# Reshaping a nanobody's interface with ribosomal protein uL14A

The starting design was a nanobody of 112 residues, modelled against the eukaryotic large ribosomal subunit protein uL14A.

Target: MSGNGAQGTKFRISLGLPVGAIMNCADNSGARNLYIIAVKGSGSRLNRLPAASLGDMVMATVKKGKPELRKKVMPAIVVRQAKSWRRRDGVFLYFEDNAGVIANPKGEMKGSAITGPVGKECADLWPRVASNSGVVV

Starting nanobody: EVQLVESGGGLVQAGGSLRLSCVASGIGAGIKNAAWYRQPPGNERDWVATILNGETYYADSVKGRFTVSRDNAKNTLYLQMNSLEPEDTATYYCWDINRKIWGQGTLVTVSS

Co-folded model of the target and the binder:
Amino acid sequence: MSGNGAQGTKFRISLGLPVGAIMNCADNSGARNLYIIAVKGSGSRLNRLPAASLGDMVMATVKKGKPELRKKVMPAIVVRQAKSWRRRDGVFLYFEDNAGVIANPKGEMKGSAITGPVGKECADLWPRVASNSGVVV
Amino acid sequence: EVQLVESGGGLVQAGGSLRLSCVASGIGAGIKNAAWYRQPPGNERDWVATILNGETYYADSVKGRFTVSRDNAKNTLYLQMNSLEPEDTATYYCWDINRKIWGQGTLVTVSS
């Protein structure tokens, strides 16, 4: 995760979003969904699955939304995941959907607002996402 | 068990071209959806190109220079790399999206 615009080191989270997964677009950019075609910063280990979790940056395309956003490959940050994950205090959490927001490689969002909650692990890593978040859980 | 074997790497001068191959072998072999990643020396593995549901996608750093393609008859994924630059030096890995397996990698070195 280091070197891709995130602030600090991410605690390991269960991988809920493999390549080929579709997530909702939670920002107001005009995209309705995001189709994951790659995960940025996949590890160097040969058996590591290219899959994403809350707070990861992915490469995605828009399958539903404004025509000018479709056919473009854009970075996106995962703000919610449906697959449960464990926090340091032992509590398991999950969201009811998978969702992401479109960003640039530095983590600056294309949109200005996020619909729905943002997981704390994501907000802690991405200041621009946090500043556009209404609810952080 | 299906295995992926990359080939075609080597030493090439800047401005040159290489074509990498990724061959799936084993019972039920075939590549439908796949990606190329590369790992520059001392760095993390990074995405290069994807072929997914008949569509191709490229990282900005290689767009216009690299082309991913697939030959279904040969169960082979290709990466054509043109106008190579020293920054393209890396071990290139193929990733089978459906089977969730990596190849062993093939080293590409671009000299200036």
């Amino acid at each position: 995760m280091s070197g891709n615009g995130a602030q600090g080191t991410k605690f390991r989270i269960s991988l809920g979003l493999p390549v080929g997964a579709i997530m909702n677009c939670a920002d107001n950019s005009g995209a309705r969904n995001l189709y994951i075609i790659a995960v940025k910063g996949s590890g160097s280990r040969l058996n590591r699955l290219p899959a994403a979790s809350l707070g990861d940056m992915v490469m995605a395309t828009v399958k539903k939304g404004k025509p000018e956003l479709r056919k473009k490959v854009m970075p996106a940050i995962v703000v919610r995941q449906a697959k449960s994950w464990r926090r340091r205090d032992g509590v398991f959490l999950y969201f009811e959907d998978n969702a992401g927001v479109i960003a640039n490689p530095k983590g600056e969002m294309k949109g200005s607002a996020i619909t729905g909650p943002v997981g704390k692990e994501c907000a802690d890593l991405w200041p621009r996402v946090a500043s556009n978040s209404g609810v952080v859980v | 068990e299906v295995q992926l074997v990359e080939s075609g790497g080597g030493l090439v001068q800047a401005g040159g071209s290489l074509r990498l191959s990724c061959v799936a072998s084993g019972i039920g072999a075939g590549i439908k959806n796949a990606a190329w990643y590369r790992q520059p020396p001392g760095n993390e593995r990074d995405w290069v190109a994807t072929i997914l549901n008949g569509e191709t996608y490229y990282a900005d750093s290689v767009k216009g220079r690299f082309t991913v393609s697939r030959d279904n008859a040969k169960n082979t994924l290709y990466l054509q790399m043109n106008s190579l630059e020293p920054e393209d030096t890396a071990t290139y890995y193929c990733w089978d999206i459906n089977r969730k397996i990596w190849g062993q990698g093939t080293l590409v070195t671009v000299s200036s």

Residues are numbered sequentially along each chain, not by an antibody scheme. All structures were predicted, and each change was judged by a computed score for the interface, not by experiment.

The nanobody sat with CDR2 against the target's strand residues Y35, I37 and T61 and the nearby K63 and V73. Its framework W47 lay on the target's I37, A38, M59 and V73. CDR3 and framework residues, including Y93, W95 and W102, met the target's loop from S44 to P50. This design was the first lead, and each swap below was made in the nanobody then leading.

## 1. Positions 53 and 97

The first design swapped N to D at position 53 and I to T at position 97. In CDR2, N53 had hydrogen-bonded to the target's Y35, while I97 in CDR3 had rested on the target's V19.

By the score it was level with the start, which remained the current lead. Both new residues kept those contacts, probably because they resemble the old ones in shape. The nanobody's E55 lost its salt bridge to the target's K63 at no evident net cost.

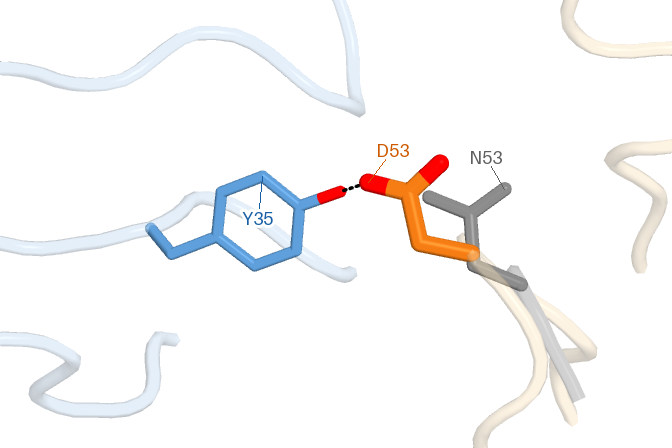
The N to D swap at position 53 beside the target's Y35, with the old side chain gray, the new one orange and target residues blue. Throughout, dashed lines are the polar contacts of just the one model drawn; the text counts only contacts that most of the models share.

## 2. Position 52

Next came L to R at position 52, where the leucine had packed against the target's Y35.

This design was far inferior by the score, and the model could not place it reliably. A long, charged arginine may suit the largely nonpolar surface around the target's Y35 and I37 poorly.

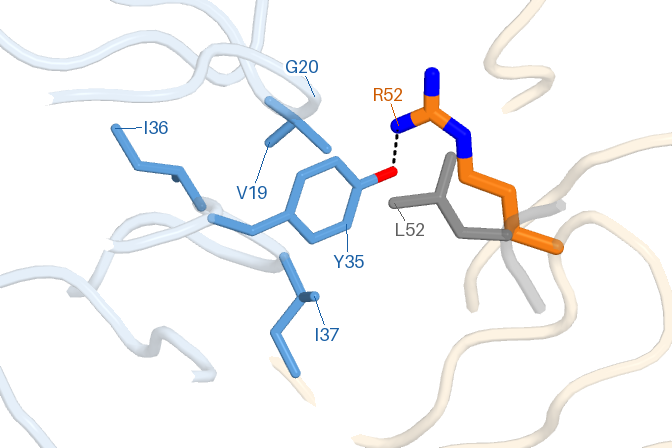
The L to R swap at position 52, with the target's V19, G20, Y35, I36 and I37.

## 3. Position 50

The swap was T to M at position 50. This CDR2 threonine had hydrogen-bonded to the backbone of the target's I37.

The score marked it as far inferior, and its placement was uncertain. Methionine lacks threonine's hydroxyl and needs more room, either of which may have mattered with the rest of CDR2 unchanged.

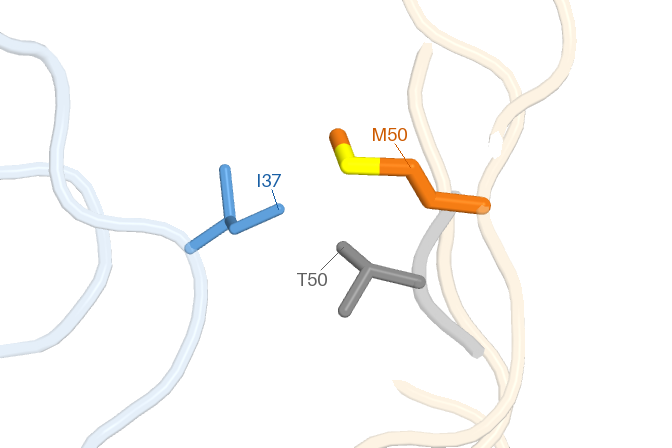
The T to M swap at position 50, near the target's I37.

## 4. Positions 57 and 95

This design combined Y to I at position 57 with W to K at position 95. Y57 had covered the target's I37, T61 and V73 and hydrogen-bonded to its K63. W95 had lain against the target's L49 and P50.

The pair proved far inferior by the score, with no dependable arrangement. Two aromatic contacts were removed and a charge was introduced beside nonpolar residues, so either swap could have been responsible.

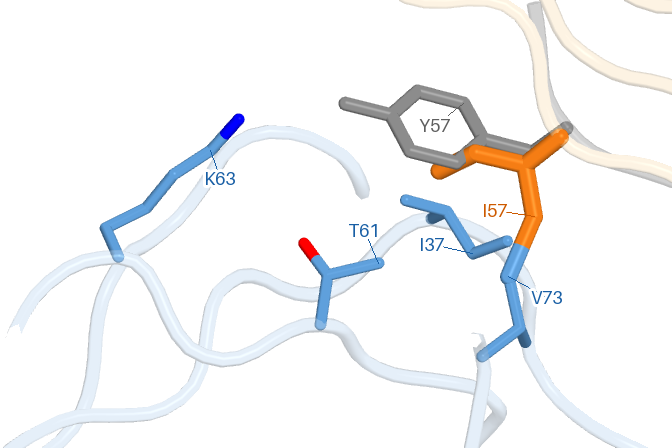
The Y to I swap at position 57, among the target's I37, T61, K63 and V73.

## 5. Positions 53 and 98

Here N to D at position 53 was paired with N to T at position 98. N53 had bonded to the target's Y35, whereas N98 had no consistent partner.

The score was essentially unchanged, and the lead stood. D53 again kept the hydrogen bond, which aspartate can accept much as asparagine does, and T98 stayed out of the interface.

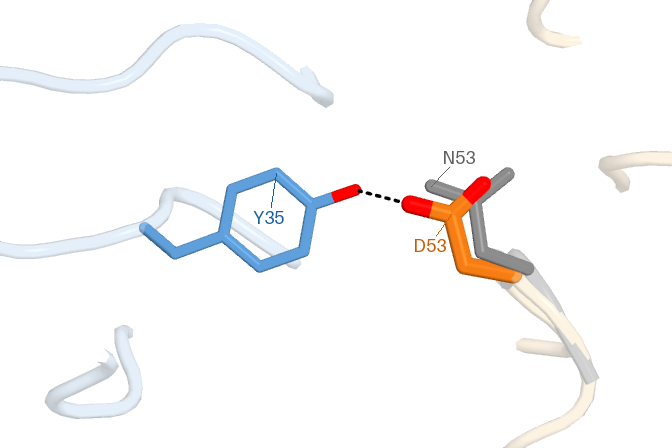
The N to D swap at position 53, next to the target's Y35.

## 6. Positions 57 and 97

The swaps were Y to I at position 57 and I to V at position 97. The tyrosine had touched the target's I37, T61, K63 and V73, and the isoleucine its V19.

The result was inferior by the score and could not be positioned with confidence. Losing tyrosine's broad ring and hydroxyl seems the likelier cause, although the smaller valine may have contributed.

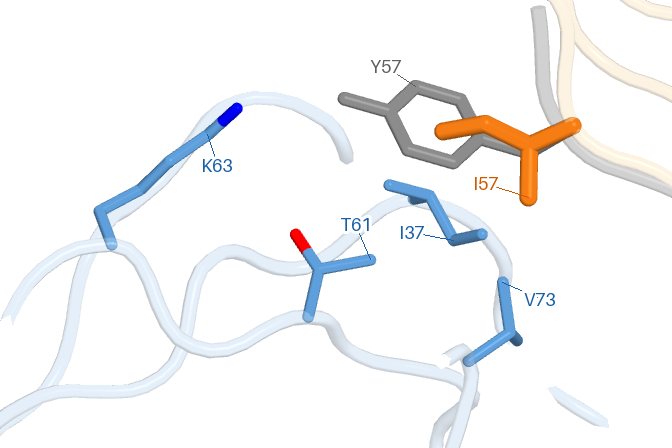
The Y to I swap at position 57, facing the target's I37, T61, K63 and V73.

## 7. Positions 30 and 56

This design took G to N at position 30 in CDR1 and T to A at position 56 in CDR2. Neither residue had touched the target consistently.

It scored on a par with the current lead and was not adopted. The new residues also made no lasting contacts, which probably explains the tolerance. Elsewhere, the nanobody's Y37 came to rest on the target's P50.

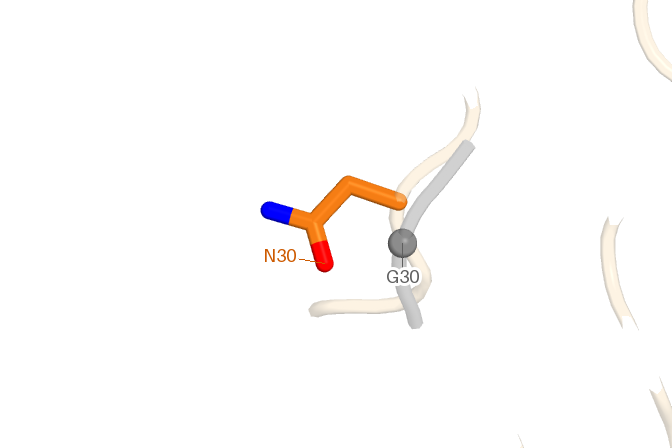
The G to N swap at position 30, with no target residue near enough to draw.

## 8. Positions 52 and 100

L to F at position 52 came with K to W at position 100. L52 had leaned on the target's Y35, and K100 in CDR3 on its L49.

By the score the design was far inferior, and no convincing complex emerged. Two bulkier side chains may have crowded the interface, but their effects could not be separated.

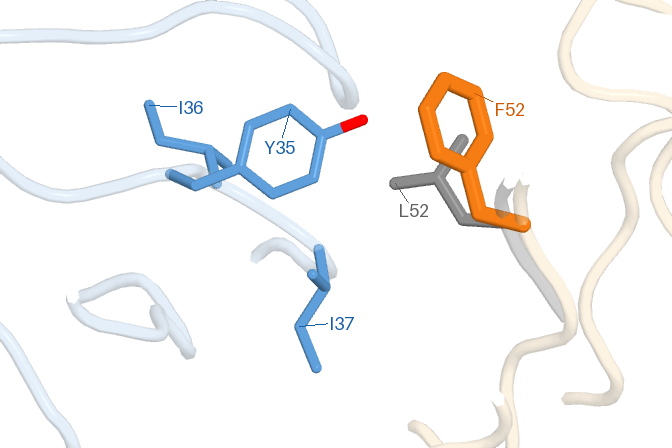
The L to F swap at position 52, with the target's Y35, I36 and I37.

## 9. Positions 52 and 55

The next pair was L to D at position 52 and E to F at position 55. L52 had contacted the target's Y35, and E55 had formed the salt bridge with its K63.

This was inferior by the score, with the binding geometry unresolved. Since that bridge had seemed dispensable in design 1, a charge at position 52 or the bulky F55 was the more plausible problem.

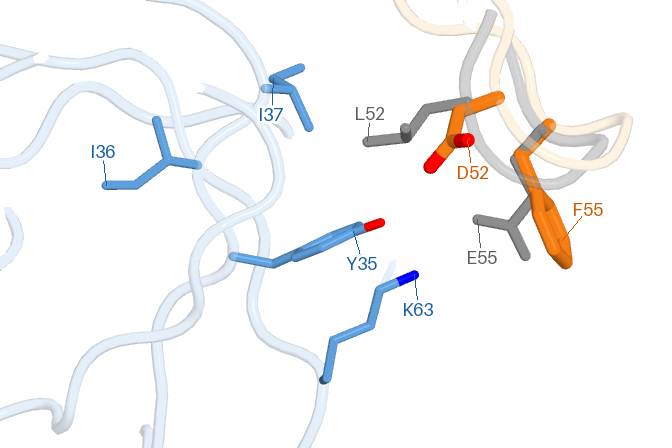
The L to D swap at position 52 and E to F at position 55, with the target's Y35, I36, I37 and K63.

## 10. Positions 50 and 52

This design joined T to L at position 50 with L to Y at position 52. T50 had bonded to the backbone of the target's I37, and L52 had packed on its Y35.

It was superior by the score and became the current lead, carrying both swaps forward. The nanobody shifted, and Y52 now lay across the target's I37, T61 and V73 and hydrogen-bonded to K63, the role Y57 had held. L50 only grazed the target's I37 and V73.

The nanobody's Y57 and D46 gained hydrogen bonds to the target's backbone at V73 and G41, respectively, and its Y37 met the target's P50. Meanwhile, its W47 left the target's I37 and V73, and its N53 released Y35.

Tyrosine plausibly suited a nonpolar patch edged by lysine, and the shift may explain why losing the T50 hydroxyl was affordable here. Neither swap was tested alone.

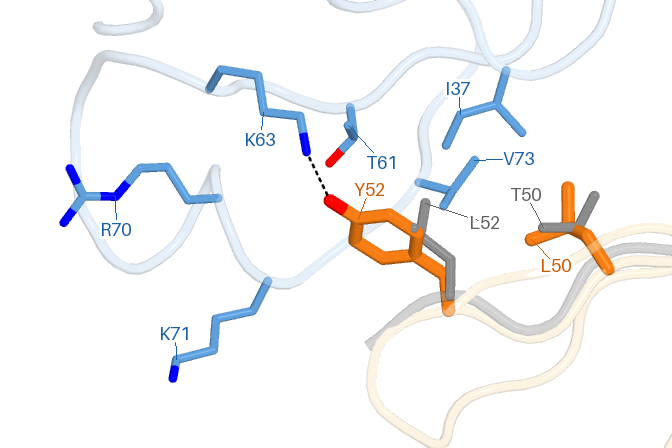
The L to Y swap at position 52 and T to L at position 50, with the target's I37, T61, K63, R70, K71 and V73.

## 11. Positions 50 and 57

The swaps were L to Q at position 50 and Y to R at position 57. L50 had brushed the target's I37 and V73, while Y57 had packed on V73 and bonded to its backbone.

The design came out far inferior by the score and lacked a trustworthy placement. Both swaps put polar groups near greasy side chains, and the arginine may also have been repelled by the target's nearby lysines.

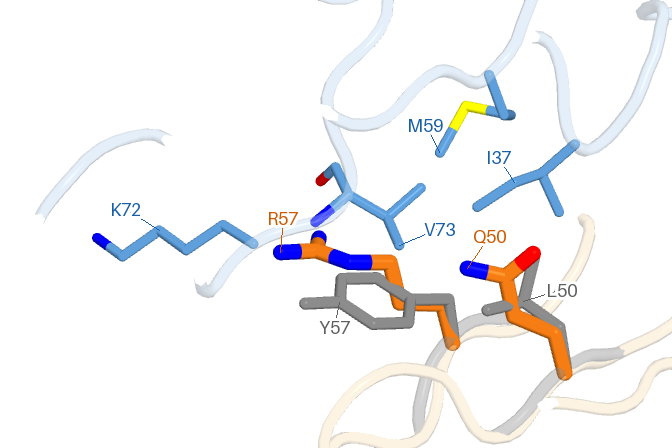
The Y to R swap at position 57 and L to Q at position 50, with the target's I37, M59, K72 and V73.

## 12. Position 52

A single swap, Y to A at position 52, removed the side chain that had spanned the target's I37, T61 and V73 and bonded to its K63.

The score rated this far inferior, and the model no longer settled on a complex. Alanine cannot cover that patch, which suggests that Y52 anchored the shifted arrangement.

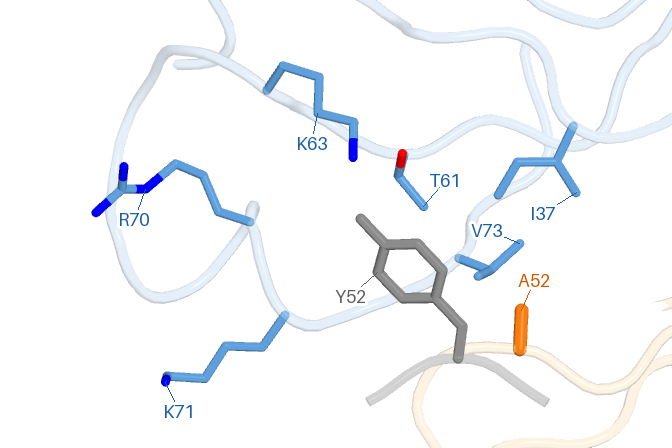
The Y to A swap at position 52, with the target's I37, T61, K63, R70, K71 and V73.

## 13. Positions 53 and 57

N to D at position 53 was combined with Y to K at position 57. N53 had only skimmed the target's R70 and K71, and Y57 had held its V73 through packing and a backbone hydrogen bond.

The combination was inferior by the score. D53 found no regular partner, while K57 packed on the target's M59 and V73 without the hydrogen bond. The nanobody's E55 bonded to that backbone instead. Lysine may have been a poor substitute for a ring, though D53 had been tolerated only before the shift and could share the blame.

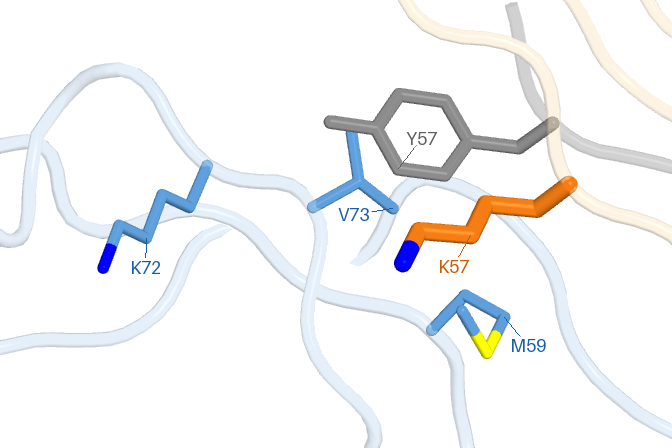
The Y to K swap at position 57, near the target's M59, K72 and V73.

## 14. Positions 53 and 100

This design swapped N to W at position 53 and K to W at position 100. N53 had lightly touched the target's R70 and K71. In the current lead, K100 had packed on the target's G20 and Y35 and bonded to the G20 backbone.

It was far inferior by the score, and its docking was ambiguous. As in design 8, W100 may have been too bulky, but again it came with another enlarged side chain.

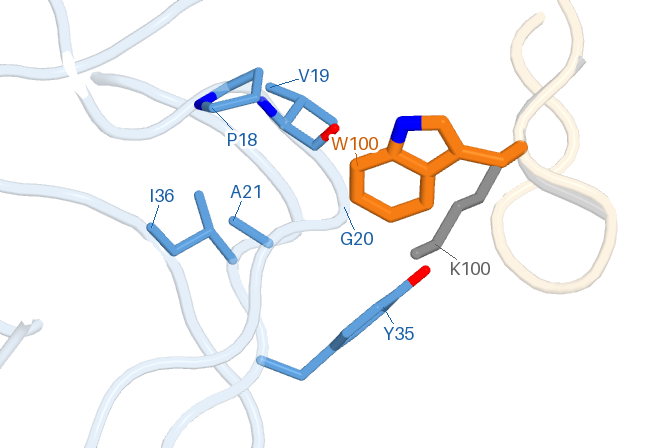
The K to W swap at position 100, with the target's P18, V19, G20, A21, Y35 and I36.

## 15. Positions 57 and 95

Y to L at position 57 accompanied W to P at position 95. Y57 had packed and hydrogen-bonded at the target's V73, and W95 now rested on its V19.

Far inferior by the score, this design also had no reliable orientation. Both rings were gone, and proline may have distorted the backbone at the base of CDR3.

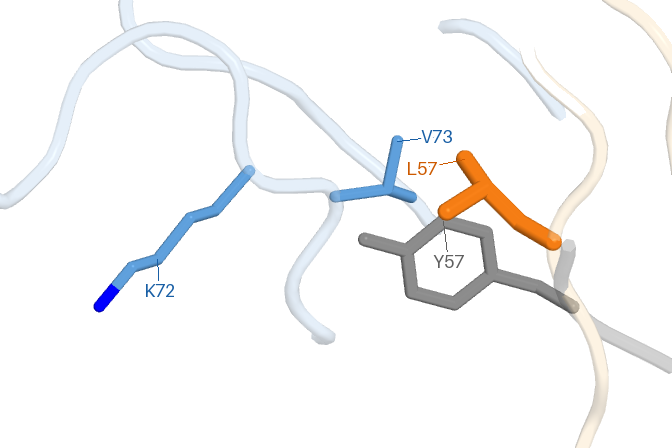
The Y to L swap at position 57, beside the target's K72 and V73.

## 16. Position 95

The only swap was W to F at position 95, where the tryptophan had packed against the target's V19.

The score found it superior, so it became the current lead and F95 was retained. The phenylalanine lay on the target's L49 and P50, while the nanobody's Y52 lost contact with the target's T61. Because this swap stood alone, the gain belonged to it. A smaller aromatic ring probably fitted the nonpolar loop surface more easily.

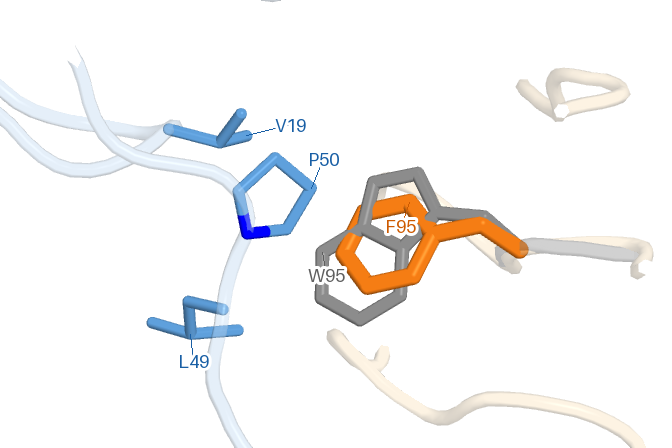
The W to F swap at position 95, with the target's V19, L49 and P50.

## 17. Positions 55 and 57

This design paired E to Q at position 55 with Y to H at position 57. E55 had no persistent contact, while Y57 had packed on the target's M59 and V73 and bonded to the V73 backbone.

It was superior by the score and took the lead with both swaps. Q55 hydrogen-bonded to the target's backbone at K71 and V73 and packed on K72 and V73. H57 kept the packing but not the hydrogen bond. The nanobody's Y52 regained the target's T61, and its R45 lost a backbone bond to the target's S42.

Glutamine's amide can both donate and accept hydrogen bonds, which may suit exposed backbone, while histidine preserved a flat ring. The credit could not be divided between them.

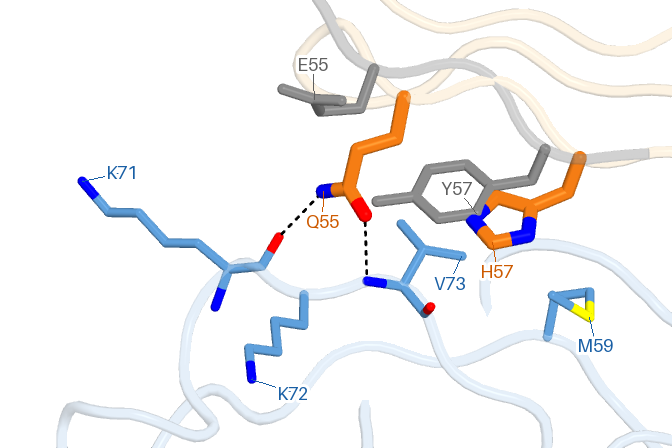
The Y to H swap at position 57 and E to Q at position 55, with the target's M59, K71, K72 and V73.

## 18. Positions 57 and 100

The swaps were H to V at position 57 and K to S at position 100. H57 had covered the target's M59 and V73, and K100 had lain along its L49.

By the score this was far inferior. V57 still touched both partners, but S100 scarcely reached the target's L49. Two shorter side chains probably buried less surface, although the contacts alone did not explain so large a drop.

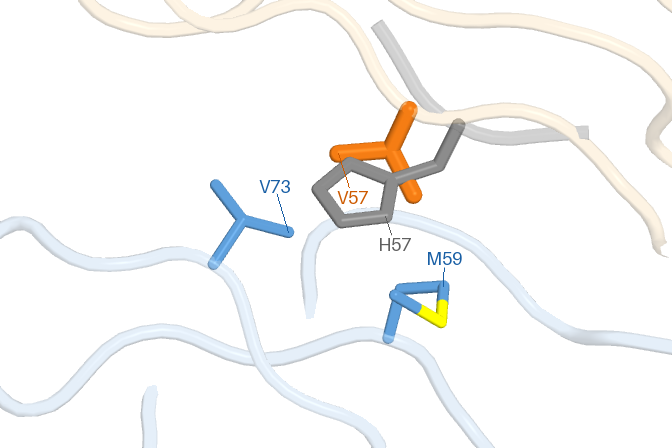
The H to V swap at position 57, against the target's M59 and V73.

## What the predictions favor against uL14A

Design 17 was the best overall, far superior to the start by the score and with a confidently predicted interface. It carried L50, Y52, Q55, H57 and F95.

Final nanobody: EVQLVESGGGLVQAGGSLRLSCVASGIGAGIKNAAWYRQPPGNERDWVALIYNGQTHYADSVKGRFTVSRDNAKNTLYLQMNSLEPEDTATYYCFDINRKIWGQGTLVTVSS

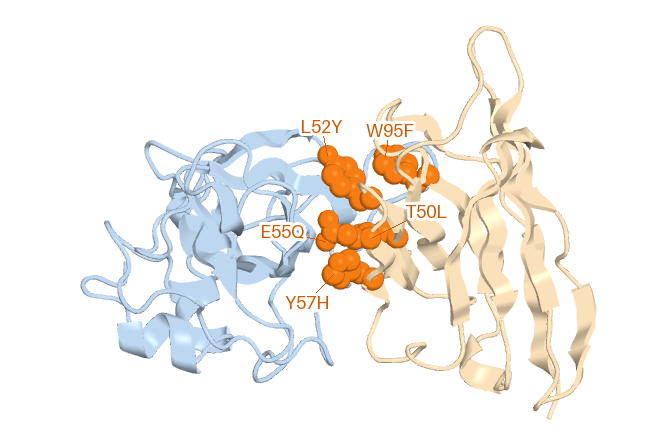
The final complex, with the target pale blue, the nanobody pale orange and the side chains that differ from the start as orange spheres.

The predictions favor nonpolar and aromatic cover for the target's I37, M59, T61 and V73. The nanobody's Y52 was central, with L50 and W47 packing nearby. Position 57 did best with a ring, tyrosine or histidine, although it was never changed alone. Beside it, a neutral amide at position 55 suited the target's backbone at K71 and V73.

On the target's L46 to P50 loop, the predictions favor phenylalanine over tryptophan at nanobody position 95, supported by Y37, R45, Y93, K100 and W102. The nanobody's E44 added a salt bridge to the target's R12. These supporting residues went untested apart from K100, where both bulkier and shorter replacements appeared only in inferior designs.

The clearest things to avoid, each modelled alone in the lead of its time, were arginine or alanine at position 52 and methionine at position 50. Paired swaps also argued, less firmly, against positive or aliphatic residues at position 57 and lysine or proline at position 95.